# Antibody substitutions at the N-terminal face of an AraC/XylS-type domain

A methionine at the very tip of the target chain reaches between the antibody's heavy and light chains, touching both. The target is an HTH AraC/XylS-type domain-containing protein from Acidobacteriota, and the binder is an antibody Fv. Every structure and outcome here comes from prediction rather than measurement.

Target sequence: MDPRVELVINYIRKNYNRKLTLAEMAETANLSRFRFSHLFKVHTGTSPERFLTGVRLEKAKHLLETEFLTVKEVMTRVGISDASYFSRRFKEANGVTPGKCRRVSQKQ

Starting design: VH: QVQLQESGPELVKPGASVKISCKASGYSSLLYYMSWVKQSNGKSLEWIGIILSFFGTPNYNQKFKGKATLTVDQASSTAYMQLNSLTSEDSAVYYCVRTDLGGSFEFYWGQGTTLTVSS VL: DIVLTQSPSSIYASLGERVTLTCKASQDIYRYLNWFQQKPGKSPKTLIYRASNLADGVPSRFSGGGSGQDYSLTISSLEFEDIGIYYCLQNYARPWTFGGGTRLEIK

Folding the sequences together gives this model.
């Protein structure tokens, strides 16, 4: 693991809920976008953008399981605006749709 | 608190393939590394490769390219390692090792899978 | 590949004794150094991660230190349950590599 990649991973986990650009992530690492993207993929095995999506989906699952929120409200809180994209990626990550995940939760 | 359960011991013939599984239970993060480690003669430890649990491409130690294939089934929280073209030199204990990203980067070890390749 | 050299290869020490194990890397690994304990017939257990962080559930008599190329694991007061083989691992550069191990035994 590289210290600059670790720094950006932590930055993504603190800032996932808003627009977070490749340029901003690269600036956090004090690297060009090209050098940052390469370094990040070498150490994580994926792109910074895909990693950000992964963090957002992780937080979305947590919210659907623990909070009394609609799927749309959860999308807003994790910074995802495209409903079709969210549903597809959520199912890829968690094995169920966001709606099904919400219905299975029994926390309230 | 994550616990890793590997598939049981394997006794196989030279030239065969085997697929070892590693299932997570307890608290499960979405974003983690799964690594695989070979322990020969109860001492020597070698890192085989690593895969990110989600969106990740596997990365292999050059020594194990073509020997090992790593995959993850996220729906079942199960990682897999397939070993091909087995020889007696592949007889060892194989561990899965998990690291959660953005957390402590602490390592969690499976119980090990003993592979014996014998004619 | 980064080579980790552990020394000594074996330690024979008395109960209550302070024990120090070393791990030397062939290049700077920026404290991406981890320590594991393996008891006979068991899988490895994480003791220390990122050079000096104590893993959950590990007794406070264990500590890690060092930087650059030179790292150490210290047991402040040796207990009977500490018998086993201790390994270091660097996770700075791929391939990740292990040291050869240090066997710890009671006199």
């Amino acid at each position: 693991m590289d210290p600059r990649v670790e720094l950006v991973i932590n930055y993504i986990r603190k800032n996932y809920n808003r627009k977070l650009t490749l340029a901003e992530m690269a600036e956090t690492a004090n690297l060009s976008r090209f050098r940052f993207s390469h370094l990040f993929k070498v150490h994580t095995g994926t792109s910074p953008e895909r990693f950000l999506t992964g963090v957002r989906l992780e937080k979305a699952k947590h919210l659907l399981e623990t909070e009394f929120l609609t799927v749309k409200e959860v999308m807003t809180r994790v910074g995802i605006s495209d409903a079709s994209y969210f549903s597809r990626r959520f199912k890829e990550a968690n094995g169920v749709t966001p709606g099904k995940c919400r219905r299975v939760s029994q926390k309230q | 608190q994550v616990q890793l359960q590997e598939s049981g011991p394997e006794l196989v013939k030279p030239g065969a393939s085997v697929k070892i599984s590693c299932k997570a239970s307890g608290y499960s993060s979405l974003l983690y590394y799964m690594s695989w480690v070979k322990q020969s003669n109860g001492k020597s430890l070698e890192w085989i490769g690593i895969i990110l649990s989600f969106f990740g491409t596997p990365n292999y130690n050059q020594k194990f390219k073509g020997k090992a294939t790593l995959t993850v089934d996220q729906a079942s929280s199960t990682a897999y390692m397939q070993l091909n073209s087995l020889t007696s030199e592949d007889s060892a204990v194989y561990y899965c090792v998990r690291t959660d990203l953005g957390g402590s980067f602490e390592f969690y070890w499976g119980q090990g899978t003993t592979l014996t390749v014998s004619s | 590949d980064i080579v980790l050299t552990q020394s000594p290869s074996s330690i024979y020490a008395s109960l209550g004794e302070r024990v120090t194990l070393t791990c030397k890397a062939s290049q700077d690994i920026y404290r991406y150094l981890n320590w594991f304990q393996q008891k006979p017939g068991k899988s490895p257990k994480t003791l220390i991660y990122r050079a000096s962080n104590l893993a959950d559930g590990v007794p406070s008599r264990f500590s890690g230190g060092g930087s650059g190329q030179d790292y150490s694991l210290t047991i402040s007061s040796l207990e009977f349950e500490d018998i086993g083989i201790y390994y270091c691992l660097q996770n700075y550069a791929r391939p990740w590599t292990f040291g050869g191990g240090t066997r710890l035994e009671i006199k």

Numbering is sequential along each chain, without an antibody numbering scheme. Initially, the light chain meets target M1 through E6, while heavy CDR-H1 and CDR-H2 cover a helical patch around target G54, L57 and A93.

## Trial 1: heavy L52V/G56Q

In CDR-H2, heavy L52 packs against target T46, and heavy G56 grazes target G45. With L52V/G56Q, computed binding is about level, and the starting design remains the running best. The shorter valine only brushes target T44, and the glutamine finds no steady partner. Heavy F55 picks up packing on target T46, perhaps compensating.

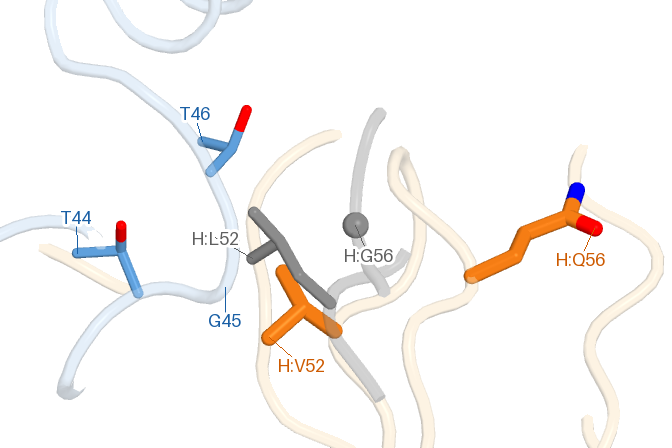
Heavy L52V/G56Q near target T44, G45 and T46, with old side chains gray, new ones orange and target residues blue. Here and below, any dashes link polar atoms that lie close in one sampled model; only those that persist from model to model count as bonds in the text.

## Trial 2: heavy L31I/F54Y

Heavy L31, in CDR-H1, lies against target F51, G54 and V55. Heavy F54, in CDR-H2, covers target G54, L57, E92 and A93. The pair makes little difference to the score and is set aside. Isoleucine keeps leucine's partners, as suits a similarly sized hydrophobe, while tyrosine retains only target G54 and A93.

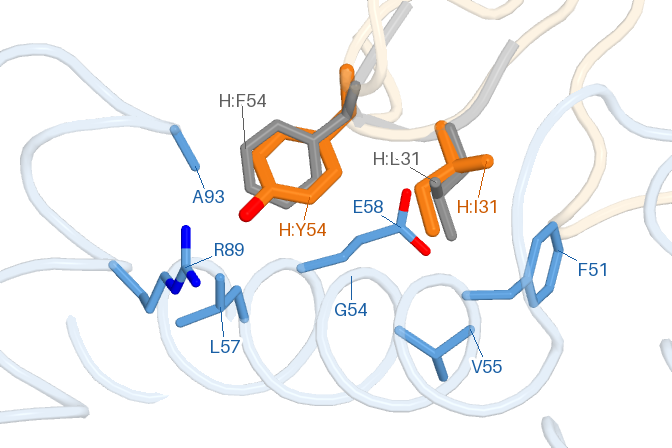
Heavy L31I/F54Y among target F51, G54, V55, L57 and A93.

## Trial 3: heavy L31I/G56E and light R50L

Heavy L31 again starts on the target F51 patch and heavy G56 beside target G45. Light R50, in CDR-L2, forms a salt bridge with target E6. These substitutions are predicted to destabilize the complex severely and are dropped. No reliable pose emerges. Leucine cannot form the salt bridge, a plausible cause, but the new glutamate could also contribute.

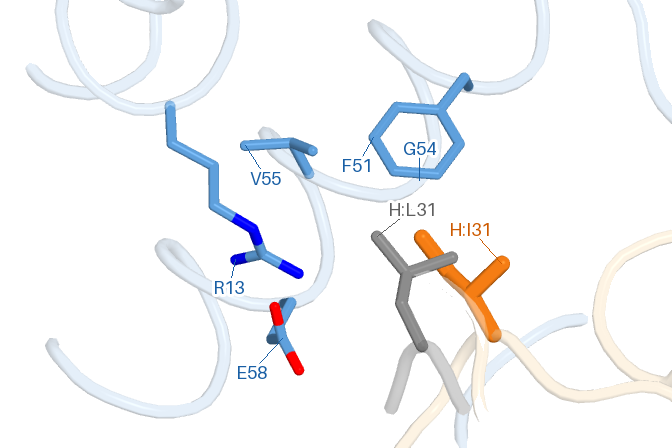
Heavy L31I with target R13, F51, G54, V55 and E58.

## Trial 4: heavy Y33F and light Y92A

Heavy Y33, in CDR-H1, packs on target M1 and T44 and hydrogen-bonds to the target H43 backbone. Light Y92, in CDR-L3, makes a backbone-to-backbone hydrogen bond with target M1. Computed binding goes up, and this becomes the running best.

Phenylalanine keeps the packing without the hydroxyl, and alanine keeps the backbone bond. Both hydroxyls appear dispensable, though the contacts do not explain the gain or assign it to either substitution.

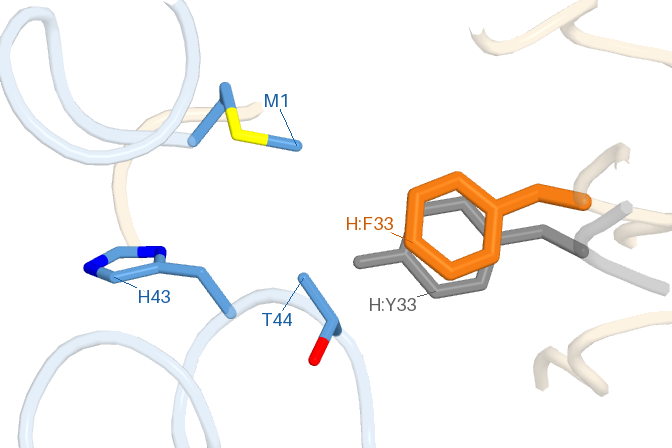
Heavy Y33F beside target M1, H43 and T44.

## Trial 5: heavy F105W and light Y32E

Heavy F105, in CDR-H3, rests on target E6 and I9. Light Y32, in CDR-L1, lies across target M1, D2, P3 and E6, hydrogen-bonding to E6 and the D2 backbone. The variant is inferior by the score and is discarded.

Tryptophan adds packing on target M1 and a hydrogen bond to target N10. However, the glutamate puts negative charge beside target E6, and light A92 loses its backbone bond. Repulsion and lost packing probably outweigh the additions.

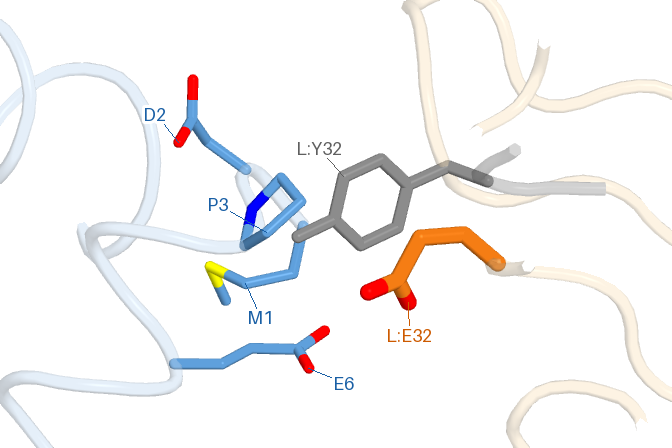
Light Y32E near target M1, D2, P3 and E6.

## Trial 6: heavy F33P/T57S

Heavy F33 packs on target M1 and T44, while heavy T57, in CDR-H2, has only a glancing contact with target G45. F33P/T57S is expected to hurt greatly and is not kept. The antibody adopts a different pose, with proline on target E58 and serine brushing target K59 and H62. Proline removes the aromatic ring and constrains the backbone, which may undermine the original fit.

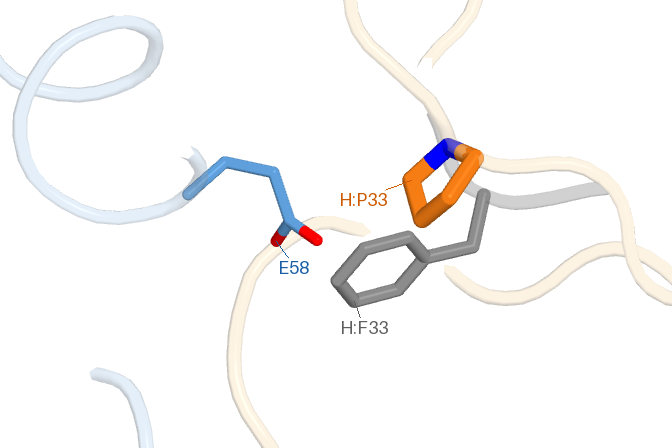
Heavy F33P near target E58, with the old binder laid onto the new pose.

## Trial 7: heavy S29R/G102K

Heavy S29, in CDR-H1, just reaches target E58, and heavy G102, in CDR-H3, just reaches target R13. The pair is predicted to stabilize the complex and is carried forward.

The long, positive arginine forms a salt bridge with target E58, although it also approaches the like charges of target R13 and K59. The lysine has no steady contact. The bridge is therefore the likelier explanation, but neither substitution is tested alone.

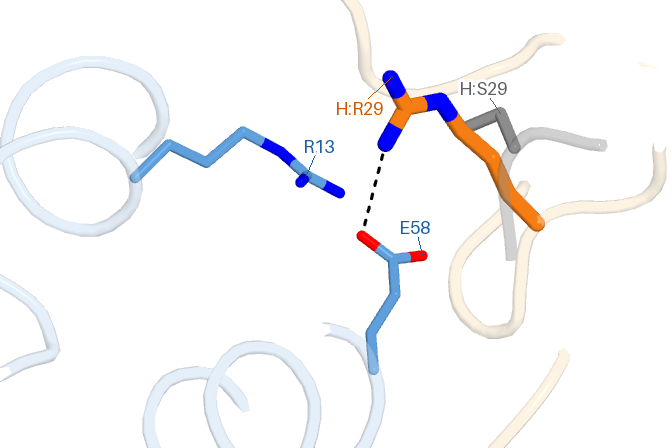
Heavy S29R with target R13 and E58.

## Trial 8: heavy F54Y and light A92L/R94Y

Heavy F54 now touches target L57, E92 and A93. In CDR-L3, light A92 bonds to the target M1 backbone and light R94 skims target V42. The variant is superior by the score and becomes the running best.

Heavy Y54 spreads over target R50, G54, L57 and A93. Light L92 keeps the backbone bond and adds nonpolar packing on target P3. Light Y94 packs on target H43 and hydrogen-bonds to its backbone. Nearby, heavy N59 gains a bond to the target V42 backbone, and heavy F55 trades target T46, R50 and T53 for E92. Since F54Y brought no gain in trial 2, the light substitutions or the combination may matter more.

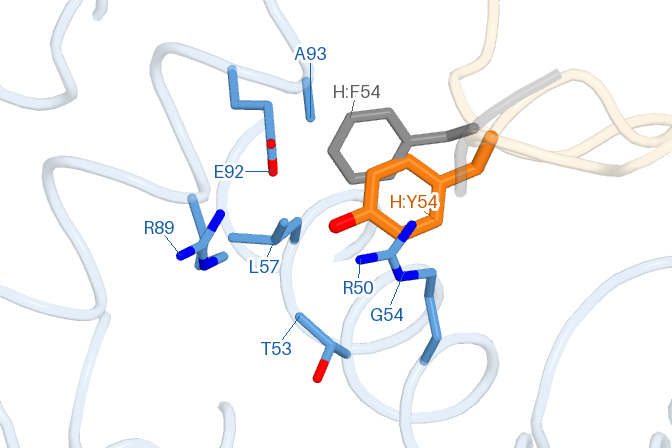
Heavy F54Y among target R50, G54, L57, E92 and A93.

## Trial 9: heavy L30I and light Y32V

Heavy L30, in CDR-H1, packs on target G54, L57, E58 and A93, and its backbone bonds to E58. Light Y32 touches target P3 and hydrogen-bonds to target E6. Computed binding holds roughly steady, so the running best stands.

Isoleucine exchanges target G54 for K61. Valine keeps the P3 contact but loses the hydrogen bond, and light L92 loses its backbone bond. New contacts, including a hydrogen bond from heavy Y27 to target E65, may offset these losses.

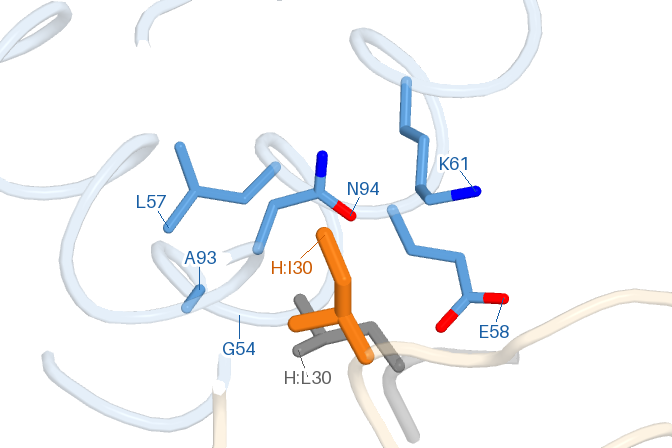
Heavy L30I near target G54, L57, E58, K61 and A93.

## Trial 10: heavy Y54M/F55N and light Y94D

Heavy Y54 covers the patch around target L57, heavy F55 meets target E92, and light Y94 holds target H43. Replacing all three rings is expected to hurt badly, and the variant is dropped.

Methionine packs only on target R50 and F51, while asparagine and aspartate find no lasting partners. Heavy L30 also slips off target G54 and L57. The short polar side chains probably cannot replace the rings' broad surfaces.

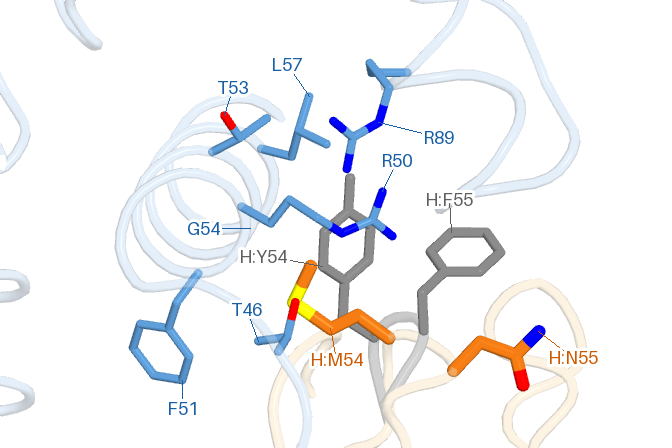
Heavy Y54M/F55N near target T46, R50, F51, G54 and L57.

## Trial 11: heavy Y27F/F55Y and light N91K

Heavy Y27, in CDR-H1, has no steady contact, heavy F55 packs on target E92, and light N91, in CDR-L3, bonds backbone to backbone with target M1. Computed binding goes down, and the substitutions are discarded.

Heavy F27 remains unengaged, while heavy Y55 packs on target R50 and hydrogen-bonds to E92. Light K91 keeps the backbone bond and forms a salt bridge with target E6, but light R50 loses its own. The lysine may simply compete for an acid that already has a partner.

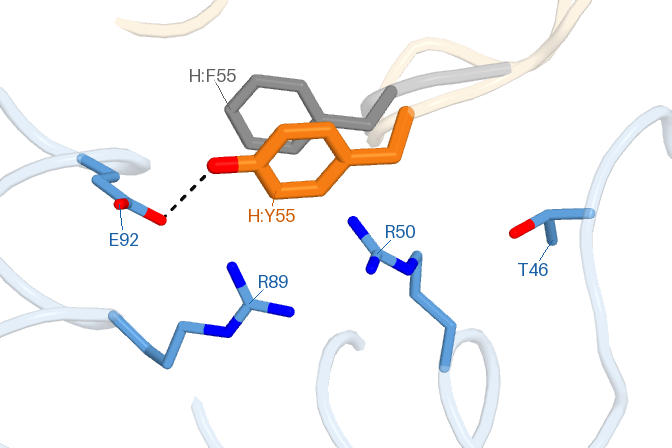
Heavy F55Y with target T46, R50, R89 and E92.

## Trial 12: heavy G56S and light R50K

Heavy G56 sits at the edge of target G45, and light R50 pairs with target E6. The change is predicted to be about neutral and is not adopted. Serine packs on G45 as heavy T57 loses that contact. Lysine preserves the salt bridge, suggesting that either positive side chain can serve here.

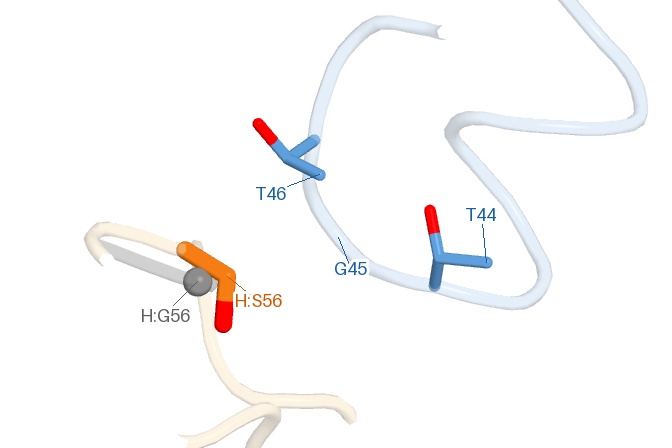
Heavy G56S beside target T44, G45 and T46.

## Trial 13: heavy Y54F and light Y32F/N91L

Heavy Y54 spans target R50, G54, L57 and A93. Light Y32 contacts target P3 and E6, and light N91 bonds to the target M1 backbone. The variant is inferior by the score, leaving the running best in place.

Heavy F54 gives up target R50 and G54 for E92, and heavy F55 swings back toward target T46. Light L91 keeps the backbone bond, while light F32 loses the E6 hydrogen bond. That loss was tolerated in trial 9, so the CDR-H2 rearrangement or N91L may be more responsible.

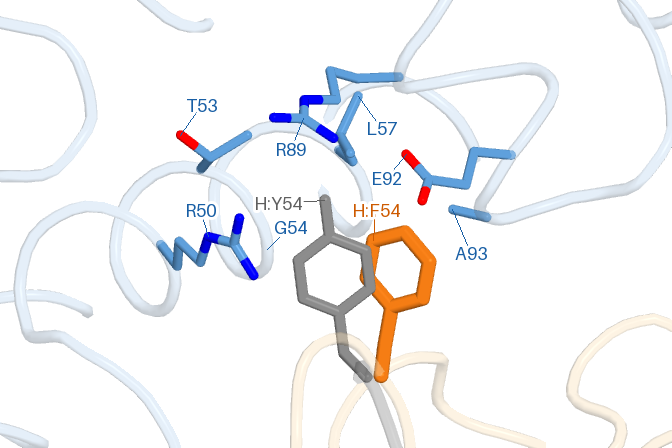
Heavy Y54F among target R50, G54, L57, E92 and A93.

## Trial 14: heavy F33L/F55Y/S104L

Heavy F33 lies on target M1 and T44, heavy F55 lies on target E92, and heavy S104, in CDR-H3, has no steady partner. The set is predicted to destabilize the complex and is rejected.

Heavy L33 makes only faint contact with the ring's former partners, and heavy L104 merely grazes target E6. Weaker packing at heavy 33 is a likely cost. Heavy Y55 again bonds to E92, but both variants containing it fare worse, so it too is suspect.

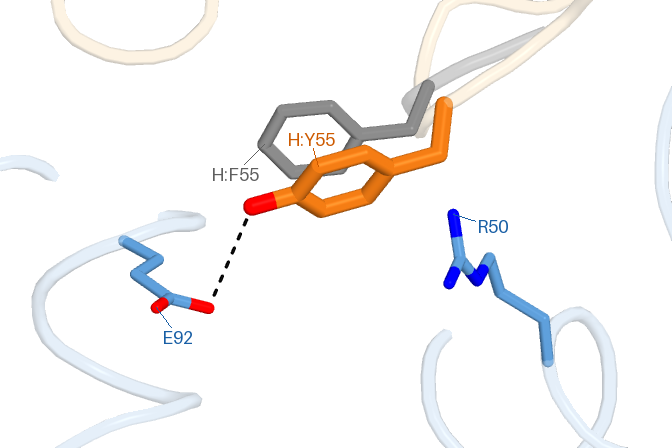
Heavy F55Y near target R50 and E92.

## Trial 15: heavy F55L/T57Q

Heavy F55 touches target E92, while heavy T57 packs on target G45 and shares a backbone hydrogen bond with it. Computed binding scarcely moves, and the running best is retained. Leucine settles on target R50, which heavy Y54 releases, and glutamine keeps both G45 interactions. Heavy 55 apparently does not require a ring.

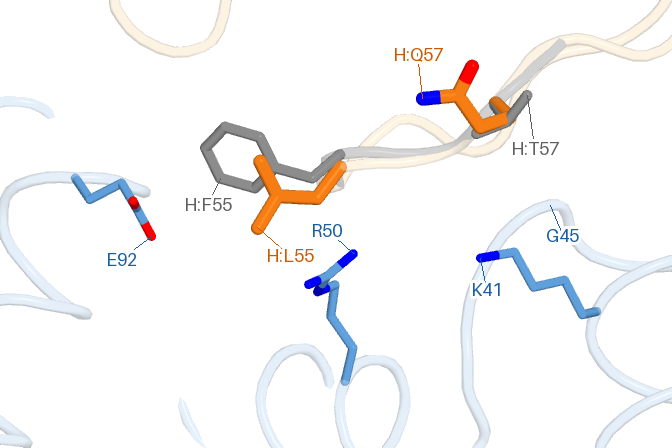
Heavy F55L/T57Q with target K41, G45, R50 and E92.

## Trial 16: heavy G56K and light Y32H

Heavy G56 lightly touches target G45, and light Y32 packs on target P3 and bonds to E6. The pair is expected to hurt substantially and is dropped.

Histidine keeps those interactions and adds a bond to the target M1 backbone, so its contacts do not explain the decline. Lysine finds no steady partner, and contacts shift at heavy L30, L52, Y54 and F55. Neutral replacements at heavy 56 were tolerated, so its new charge may be involved.

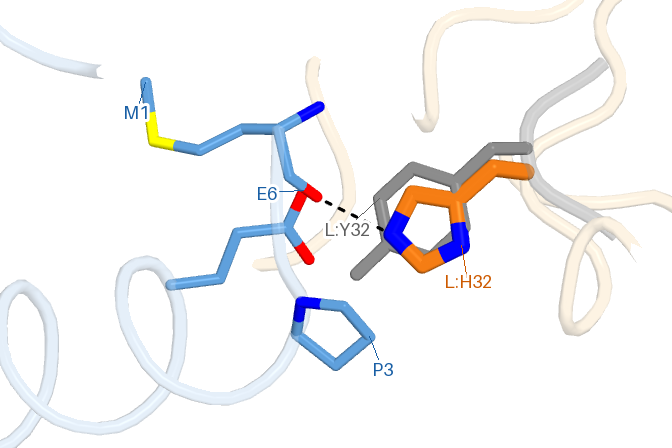
Light Y32H beside target M1, P3 and E6.

## The resulting design

The overall best comes from trial 8 and carries heavy S29R/Y33F/F54Y/G102K and light Y92L/R94Y. It is far superior to the start by the score, with a confidently predicted interface.

Final design: VH: QVQLQESGPELVKPGASVKISCKASGYSRLLYFMSWVKQSNGKSLEWIGIILSYFGTPNYNQKFKGKATLTVDQASSTAYMQLNSLTSEDSAVYYCVRTDLKGSFEFYWGQGTTLTVSS VL: DIVLTQSPSSIYASLGERVTLTCKASQDIYRYLNWFQQKPGKSPKTLIYRASNLADGVPSRFSGGGSGQDYSLTISSLEFEDIGIYYCLQNLAYPWTFGGGTRLEIK

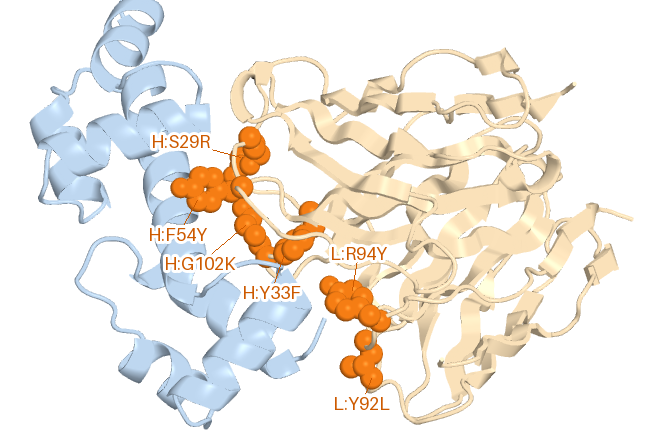
The whole final complex, with the target pale blue, the binder pale orange and side chains that differ from the start as orange spheres.

## What this target wants

At the target's N-terminus, the predictions favor phenylalanine at heavy 33 against M1 and T44, backbone bonds to M1 from light N91 and L92, and leucine packing from light 92 onto P3. Target E6 suits arginine or lysine at light 50, with tyrosine or valine nearby at light 32.

Across the helical patch, they favor aliphatic side chains at heavy 30 and 31, tyrosine at heavy 54, and phenylalanine or leucine at heavy 55. Arginine at heavy 29 pairs with target E58, and tyrosine at light 94 engages target H43.

They disfavor an acid at light 32, replacing light N91, charge at heavy 56, losing the ring at heavy 33, and polar replacements at heavy 55 or an acid at light 94. Because every trial combines substitutions, these preferences remain inferences about individual positions.